# Editing a nanobody against a Myxococcia cupin protein

The target is a cupin domain-containing protein from Myxococcia, and the sequence used here may represent just one domain of it.

Target sequence: MADGGSDKPGESRGALGPIATKVLYEDERVRIWDQLIEPGETTGPHHHALPYALVTVEGAPLDVIPVEGFPMMHGSETLSVDLPDRTASVLEAGSYEDARNTGDRPYRAILVEFKQAAQADA

Starting nanobody (VHH): QVQLVESGGGLVQAGDSLTLSCAASGRTFSIYNMGWFRQHPGKEREFVASINVFTGIKYYADSVKGRFTISRDDVKNMVYLQMNSLKPEDTAVYYCAASTSPISSVAESYFDYWGQGTQVTVSS

Predicted starting complex, target first:
């Protein structure tokens, strides 16, 4: 049995990771992320379990890449996206994807995940 | 009510360029996204490209990245698909599509309005 000193074996690092870089804020209604993807880098494979807003601060062309063995909501092929600075969009939950910055400058965004309002009184 | 009318299809040779146009009319103020899908003979309709009419965010299928460019004339409610370096594999009926949902997606079910389609045939 592998006990590499962690509850997260090496496969977990390569399987699915966080949707973005760092959690900035979280409560029962929302989770807000900072996202930075350097030129040529990727987010790593991840799953959008919640609907979210994507607010691009500094845009770049991205390739949105399917994760092997998982469905991508946008089809089974890589989707290229040109994201201008200072734009916003709302996206549905469900996609398993990776994202690569194919441009020459850092990509910076804020992601706001919307939690379901399961009648929790806040 | 939104109507979409495509034009610009035809028969071309591999390596040629072609521009498809889509004119939107009717209650166009409710449109959030416009784009193009295509259907190869005997296959399901697939996403090609789209543009968010407010933000300018553009989406492309990997198979057309670097060869096709989507653009919009904001004044005329026209969307264009510039298709360069055409290949026989691009042969399909191309459909213009529009979405009135504020939620962004490229899935076919997201698009509410469709044109009749225009045939593009690329011979080798």
């Amino acid at each position: 049995m592998a006990d590499g000193g962690s509850d997260k074996p090496g496969e977990s690092r390569g399987a699915l990771g966080p949707i973005a870089t760092k959690v900035l804020y979280e409560d029962e209604r929302v989770r807000i992320w900072d996202q930075l993807i350097e030129p040529g880098e990727t987010t790593g494979p991840h799953h959008h379990a919640l609907p979210y807003a994507l607010v691009t601060v500094e845009g770049a062309p991205l390739d949105v890449i399917p994760v092997e063995g998982f469905p991508m909501m946008h089809g089974s092929e890589t989707l290229s996206v040109d994201l201008p600075d200072r734009t916003a969009s709302v996206l549905e939950a469900g996609s398993y994807e990776d994202a690569r910055n194919t441009g020459d400058r850092p990509y910076r965004a804020i992601l706001v995940e919307f939690k379901q309002a399961a009648q929790a009184d806040a | 009510q939104v109507q979409l009318v495509e034009s610009g299809g035809g028969l071309v040779q591999a390596g040629d360029s072609l521009t498809l146009s889509c004119a939107a009319s009717g209650r166009t103020f409710s449109i959030y996204n416009m784009g193009w899908f295509r259907q190869h003979p005997g296959k399901e309709r697939e996403f090609v490209a789209s543009i968010n009419v407010f933000t300018g965010i553009k989406y492309y299928a990997d198979s057309v990245k670097g060869r096709f460019t989507i653009s919009r004339d904001d004044v005329k409610n026209m969307v264009y698909l510039q298709m360069n370096s055409l290949k026989p594999e691009d042969t399909a009926v191309y459909y213009c599509a529009a979405s009135t949902s504020p939620i962004s997606s490229v899935a076919e079910s997201y698009f509410d309005y469709w044109g009749q389609g225009t045939q593009v045939t690329v011979s080798s």

The site consists mostly of the target's strand residues D63, L79 to L83 and T87 to L91, bordered by loop residues H74, T78, P84, E92 and T102. Numbering runs sequentially along each chain and follows no antibody scheme. Every structure and every effect on binding described here comes from computation, not measurement. Each candidate is built from, and compared with, the best design so far, called the parent sequence.

## Candidate 1: T to V at position 55

The binder's T55, in CDR2, rests against the target's T87. What happens when a methyl group replaces its hydroxyl?

Prediction: The edit is predicted to improve binding greatly, and this candidate becomes the parent sequence. V55 touches the same T87. Valine keeps threonine's branched shape and may be easier to bury, though the contacts alone do not explain so large a gain.

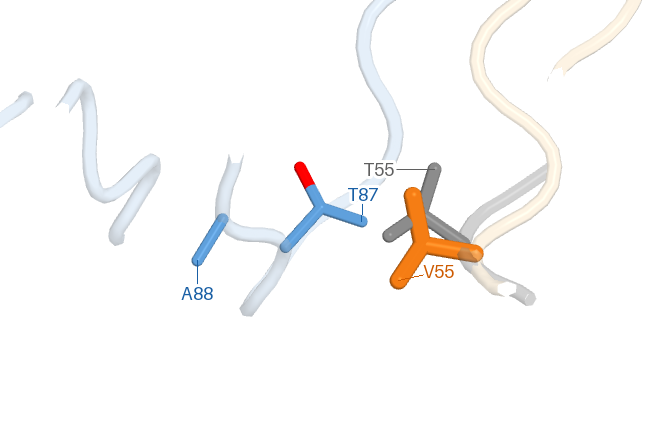
T to V at position 55 beside target T87 and A88, with the old side chain gray, the new one orange and target residues blue. Dashes in these pictures mark polar contacts in a single prediction; a bond that most other predictions lack is treated as absent in the text.

## Candidate 2: V to A at position 55, S to F at position 104

V55 leans on target T87, while S104 in CDR3 makes a backbone hydrogen bond with target V90. How does the binder take to shrinking one and enlarging the other?

Prediction: The pair is predicted to impair binding, so the parent sequence stays. A55 still meets T87, and F104 keeps the backbone bond. Alanine may cover too little surface, or the ring may fit awkwardly, but the two effects cannot be separated.

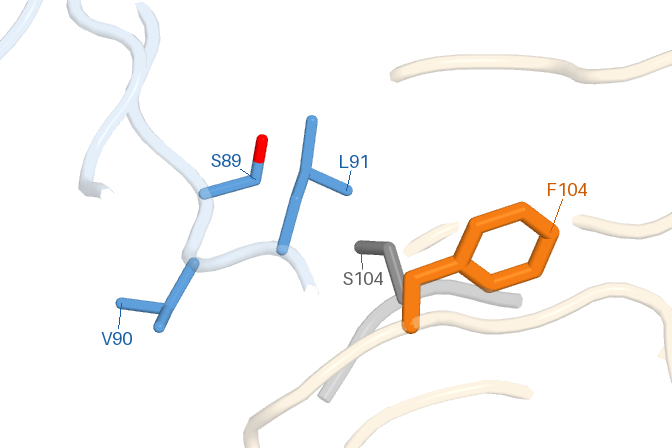
S to F at position 104, with target S89, V90 and L91.

## Candidate 3: F to R at position 54

F54 lies in CDR2 without any lasting contact with the target. Does trading its aromatic ring for a positive charge matter?

Prediction: Arginine is predicted to improve binding, and R54 joins V55 in the parent sequence. It makes no persistent contact either. It may suit a solvent-facing position or feel a distant pull from the acidic target, but both ideas are conjecture.

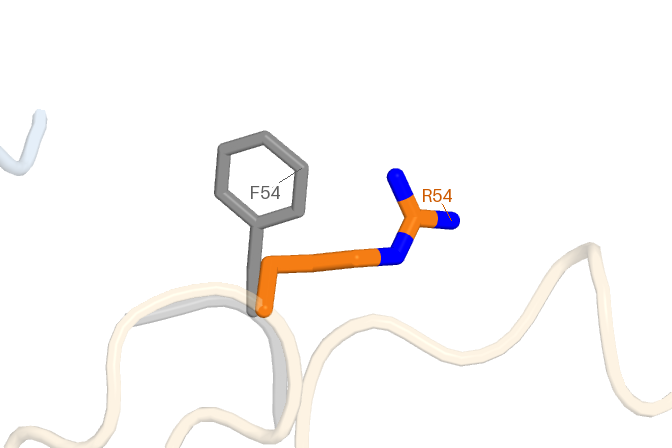
F to R at position 54, with no target residue near enough to draw.

## Candidate 4: A to G at position 107

A107 in CDR3 only grazes the target's H74. What is its methyl group worth?

Prediction: Removing it is predicted to leave binding about the same, and the parent sequence keeps alanine. G107 loses the faint touch, which apparently contributes little.

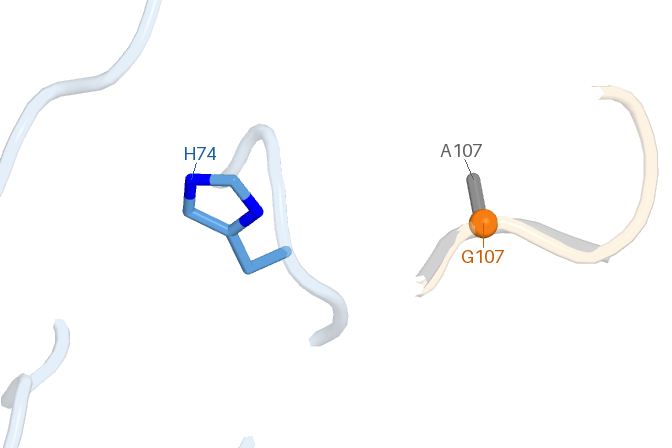
A to G at position 107, with target H74.

## Candidate 5: Y to F at position 59, I to L at position 103

Y59 in CDR2 lies against target L79 and V81, and I103 in CDR3 against target V90 and E92. What follows from removing a hydroxyl from one and moving the branch of the other?

Prediction: Together these edits are predicted to impair binding, and neither is kept. Both new residues retain their partners, but the backbone bond from binder S104 to target V90 disappears. A small shift of CDR3 could account for the decline, although either edit might be responsible.

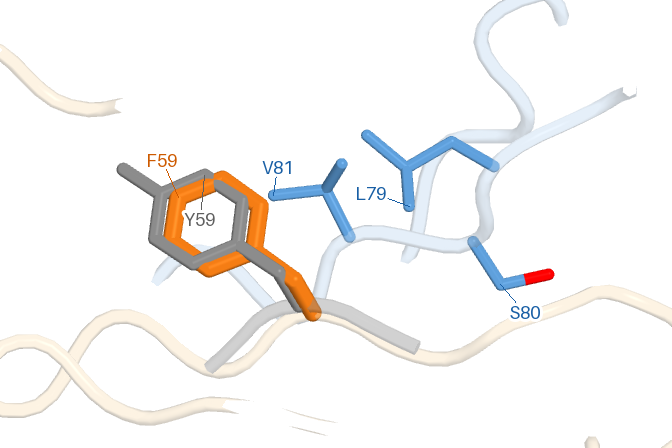
Y to F at position 59, with target L79, S80 and V81.

## Candidate 6: Y to M at position 59

The ring of Y59 covers the target's nonpolar L79 and V81. How does a flexible hydrophobic chain compare?

Prediction: Methionine is predicted to impair binding severely, so tyrosine remains. M59 reaches the same residues, which suggests that contact alone is insufficient. Tyrosine's broad, rigid ring, perhaps helped by its hydroxyl, probably fits this patch better.

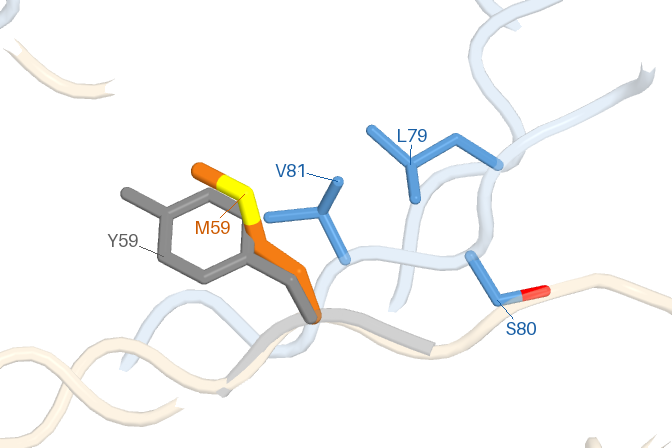
Y to M at position 59, with target L79, S80 and V81.

## Candidate 7: V to T at position 55

V55 sits against target T87. What does restoring threonine do, now that the binder carries R54?

Prediction: Binding is predicted to be essentially unchanged, and the parent sequence retains valine. T55 also meets T87. The large advantage seen in candidate 1 therefore does not recur. It may depend on the neighbor at 54 or reflect variability in the modelling, so a firm preference for valine is doubtful.

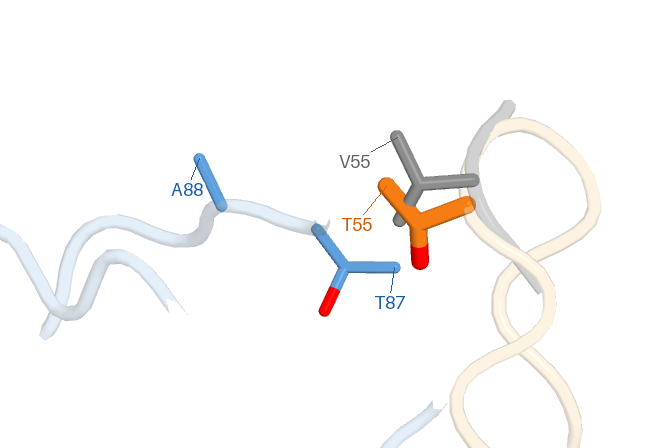
V to T at position 55, with target T87 and A88.

## Candidate 8: I to T at position 103

I103 contacts the target's V90 and E92, one nonpolar and the other charged. How does a smaller side chain with a hydroxyl fare there?

Prediction: This edit is predicted to impair binding and is dropped. T103 touches V90, L91 and E92 and even forms a hydrogen bond to E92. That bond may not repay the cost of stripping water from a hydroxyl next to nonpolar residues.

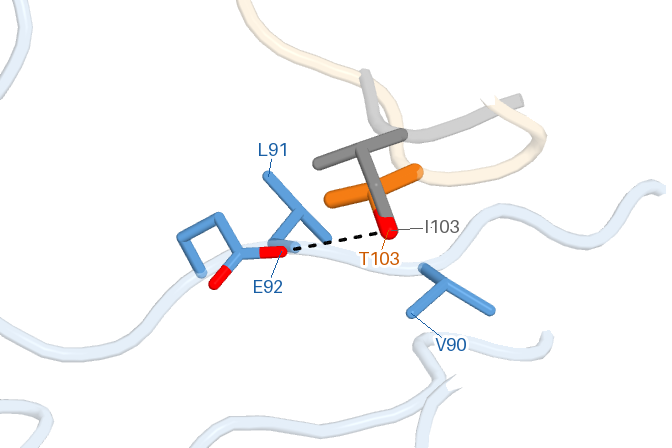
I to T at position 103, with target V90, L91 and E92.

## Candidate 9: Y to S at position 59, I to V at position 103

Y59 spans target L79 and V81, while I103 adjoins target V90 and E92. What comes of making both smaller?

Prediction: The combination is predicted to impair binding sharply, leaving the parent sequence in place. S59 loses L79 and merely brushes S80 and V81, whereas V103 contacts V90, L91 and E92. The missing ring is the likelier cause, though this pair alone cannot establish that.

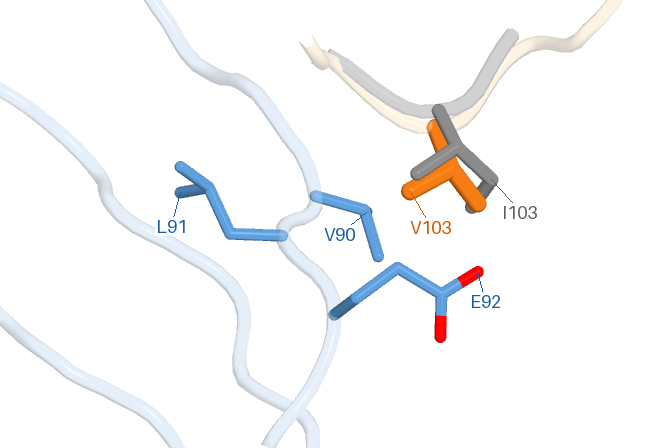
I to V at position 103, with target V90, L91 and E92.

## Candidate 10: I to V at position 103

Again I103 starts against target V90 and E92. What does valine do on its own?

Prediction: It is predicted to have little effect on binding, and isoleucine stays. V103 keeps a clear contact only with E92. This points to serine at 59 as the main problem in candidate 9. Since valine and threonine are similar in size, it also suggests that polarity explains candidate 8.

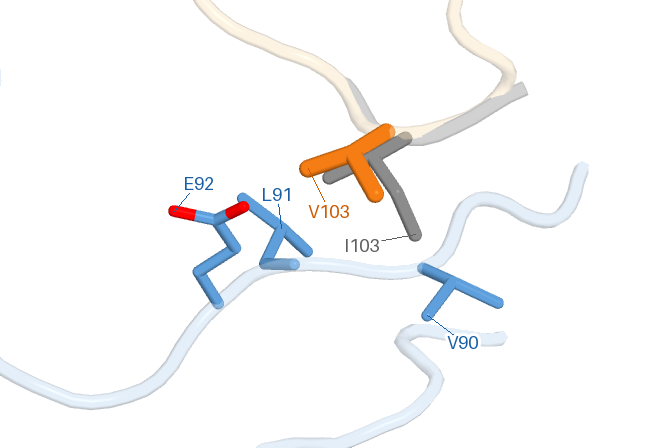
I to V at position 103 as a single edit, with target V90, L91 and E92.

## Candidate 11: G to S at position 56

G56 in CDR2 makes glancing contact with the target's P84. What happens when it gains a small side chain?

Prediction: Serine is predicted to impair binding strongly and is not adopted. S56 lightly touches D82 and P84, which hardly explains the loss. Glycine can adopt backbone angles that other residues resist, and this loop may need them.

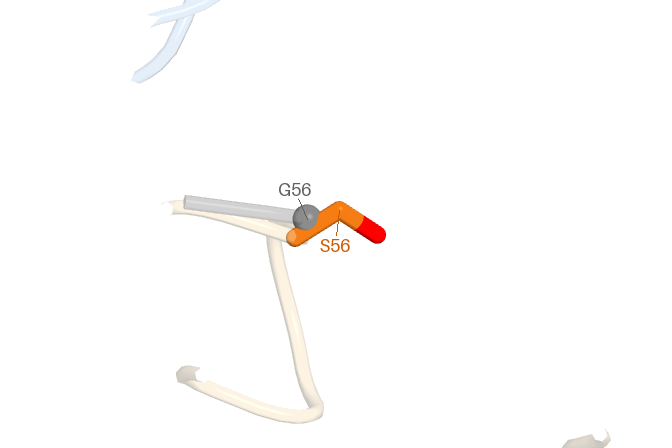
G to S at position 56, with no target residue near enough to draw.

## Candidate 12: G to F at position 56

The parent sequence still has G56 just within reach of target P84. What would a large aromatic ring do here?

Prediction: Phenylalanine, too, is predicted to impair binding greatly, so glycine remains. The modelling finds no reliable arrangement of the complex, and new contacts cannot be read from it. That both small and large replacements fare poorly is consistent with a backbone requirement for glycine.

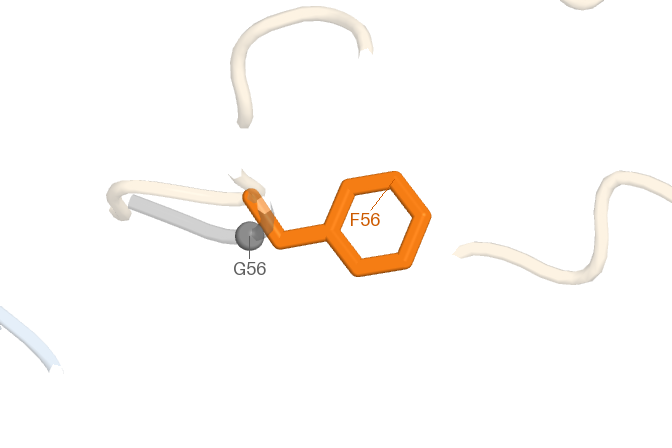
G to F at position 56, with no target residue near enough to draw.

## Candidate 13: F to D at position 29, N to E at position 33

F29 and N33 belong to CDR1, and neither stays in contact with the target. What is the effect of making both acidic?

Prediction: The two edits are predicted to improve binding, and both enter the parent sequence. Neither D29 nor E33 engages the target steadily, so contacts offer no explanation. An indirect effect on loop shape is possible, and neither edit can be credited alone.

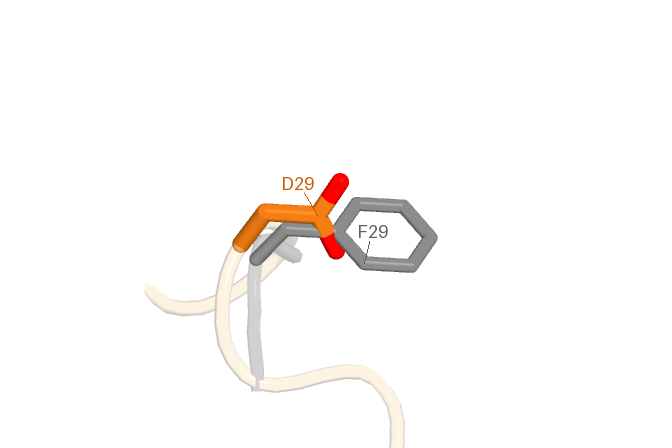
F to D at position 29, with no target residue near enough to draw.

## Candidate 14: G to S at position 56, K to Q at position 58

G56 now skims target D82 and P84, and K58 in CDR2 forms a backbone hydrogen bond with D82. How does serine fare alongside a neutral residue at 58?

Prediction: This candidate is predicted to impair binding and is set aside. S56 keeps the light contacts, while Q58 preserves the bond and also settles against D82. Losing glycine plausibly costs something again. The drop is smaller than in candidate 11, but the parent sequence differs, so glutamine's role is unresolved.

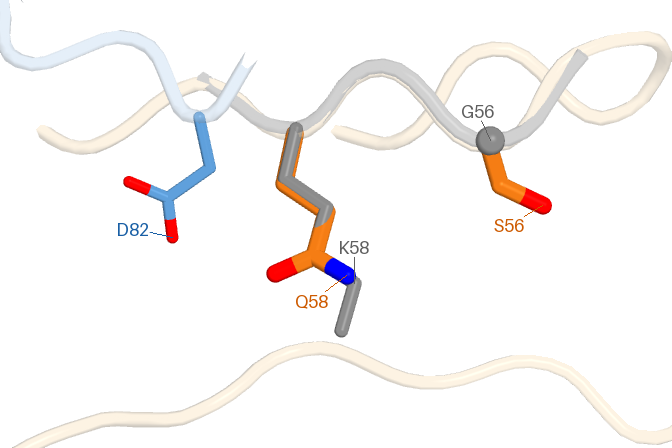
K to Q at position 58 and G to S at position 56, with target D82.

## Candidate 15: V to I at position 106, Y to F at position 110

In CDR3, V106 nestles against target H74 and L79, while Y110 touches target E92 and hydrogen-bonds to it. What results from adding a carbon to one and taking the hydroxyl from the other?

Prediction: These edits are predicted to impair binding, and the parent sequence is unchanged. I106 keeps its partners, but F110 no longer holds on to the target. The lost hydroxyl is a natural explanation, although crowding at 106 cannot be excluded.

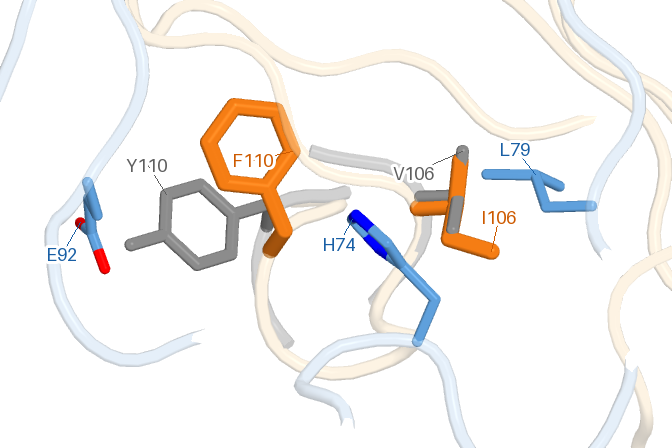
V to I at position 106 and Y to F at position 110, with target H74, L79 and E92.

## Candidate 16: Y to K at position 59, S to I at position 104

Y59 rests on target L79 and V81, and S104 bonds to the backbone of target V90 while touching L91. What do a charged chain and a branched hydrophobic one bring?

Prediction: The pair is predicted to impair binding severely and is discarded. K59 still meets L79 and V81, but I104 loses the backbone bond and only grazes S89 and V90. Binder I103 also loses touch with target L91. Charge on a nonpolar patch and a displaced CDR3 could both contribute.

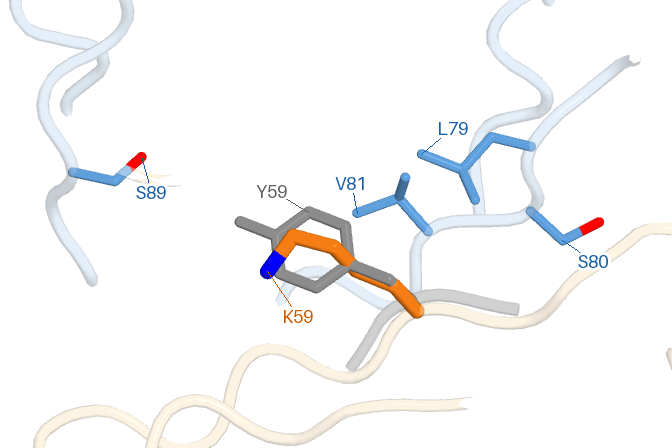
Y to K at position 59, with target L79, S80, V81 and S89.

## The resulting design

The best design overall is candidate 13, which carries F to D at position 29, N to E at position 33, F to R at position 54 and T to V at position 55. It is predicted to bind far better than the starting nanobody, and its interface is modelled with confidence.

Final sequence: QVQLVESGGGLVQAGDSLTLSCAASGRTDSIYEMGWFRQHPGKEREFVASINVRVGIKYYADSVKGRFTISRDDVKNMVYLQMNSLKPEDTAVYYCAASTSPISSVAESYFDYWGQGTQVTVSS

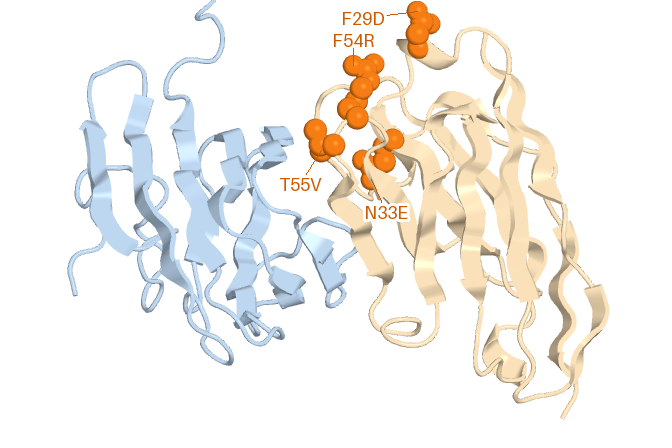
The final complex, with the target pale blue, the binder pale orange and side chains that differ from the start as orange spheres.

## What this target wants from a binder

The predictions favor a binder that pairs with the target's backbone. Binder K58, Y60, D62 and S104 make backbone hydrogen bonds to target D82, S80, T78 and V90, respectively. Around these, binder F47, Y59 and V106 cover target L79, and binder I57 meets target L83 and T87. Binder K65 forms a salt bridge with target D63, although binder D62 brings a like charge close by. Of these, F47, I57, Y60, D62 and K65 are untested by edits.

Among the binder positions explored, the predictions most clearly favor tyrosine at 59 and glycine at 56. Position 103 suits a nonpolar, beta-branched residue, isoleucine or valine, and position 55 accepts valine or threonine. Serine at 104, valine at 106 and tyrosine at 110, whose hydroxyl can bond to target E92, look worth keeping, though that evidence comes only from paired edits. Away from the contacts, R54 and the pair D29 and E33 are favored for unclear reasons.

The predictions argue against losing the ring at 59, adding a side chain at 56, placing a hydroxyl at 103, or disturbing the backbone bond between binder 104 and target V90.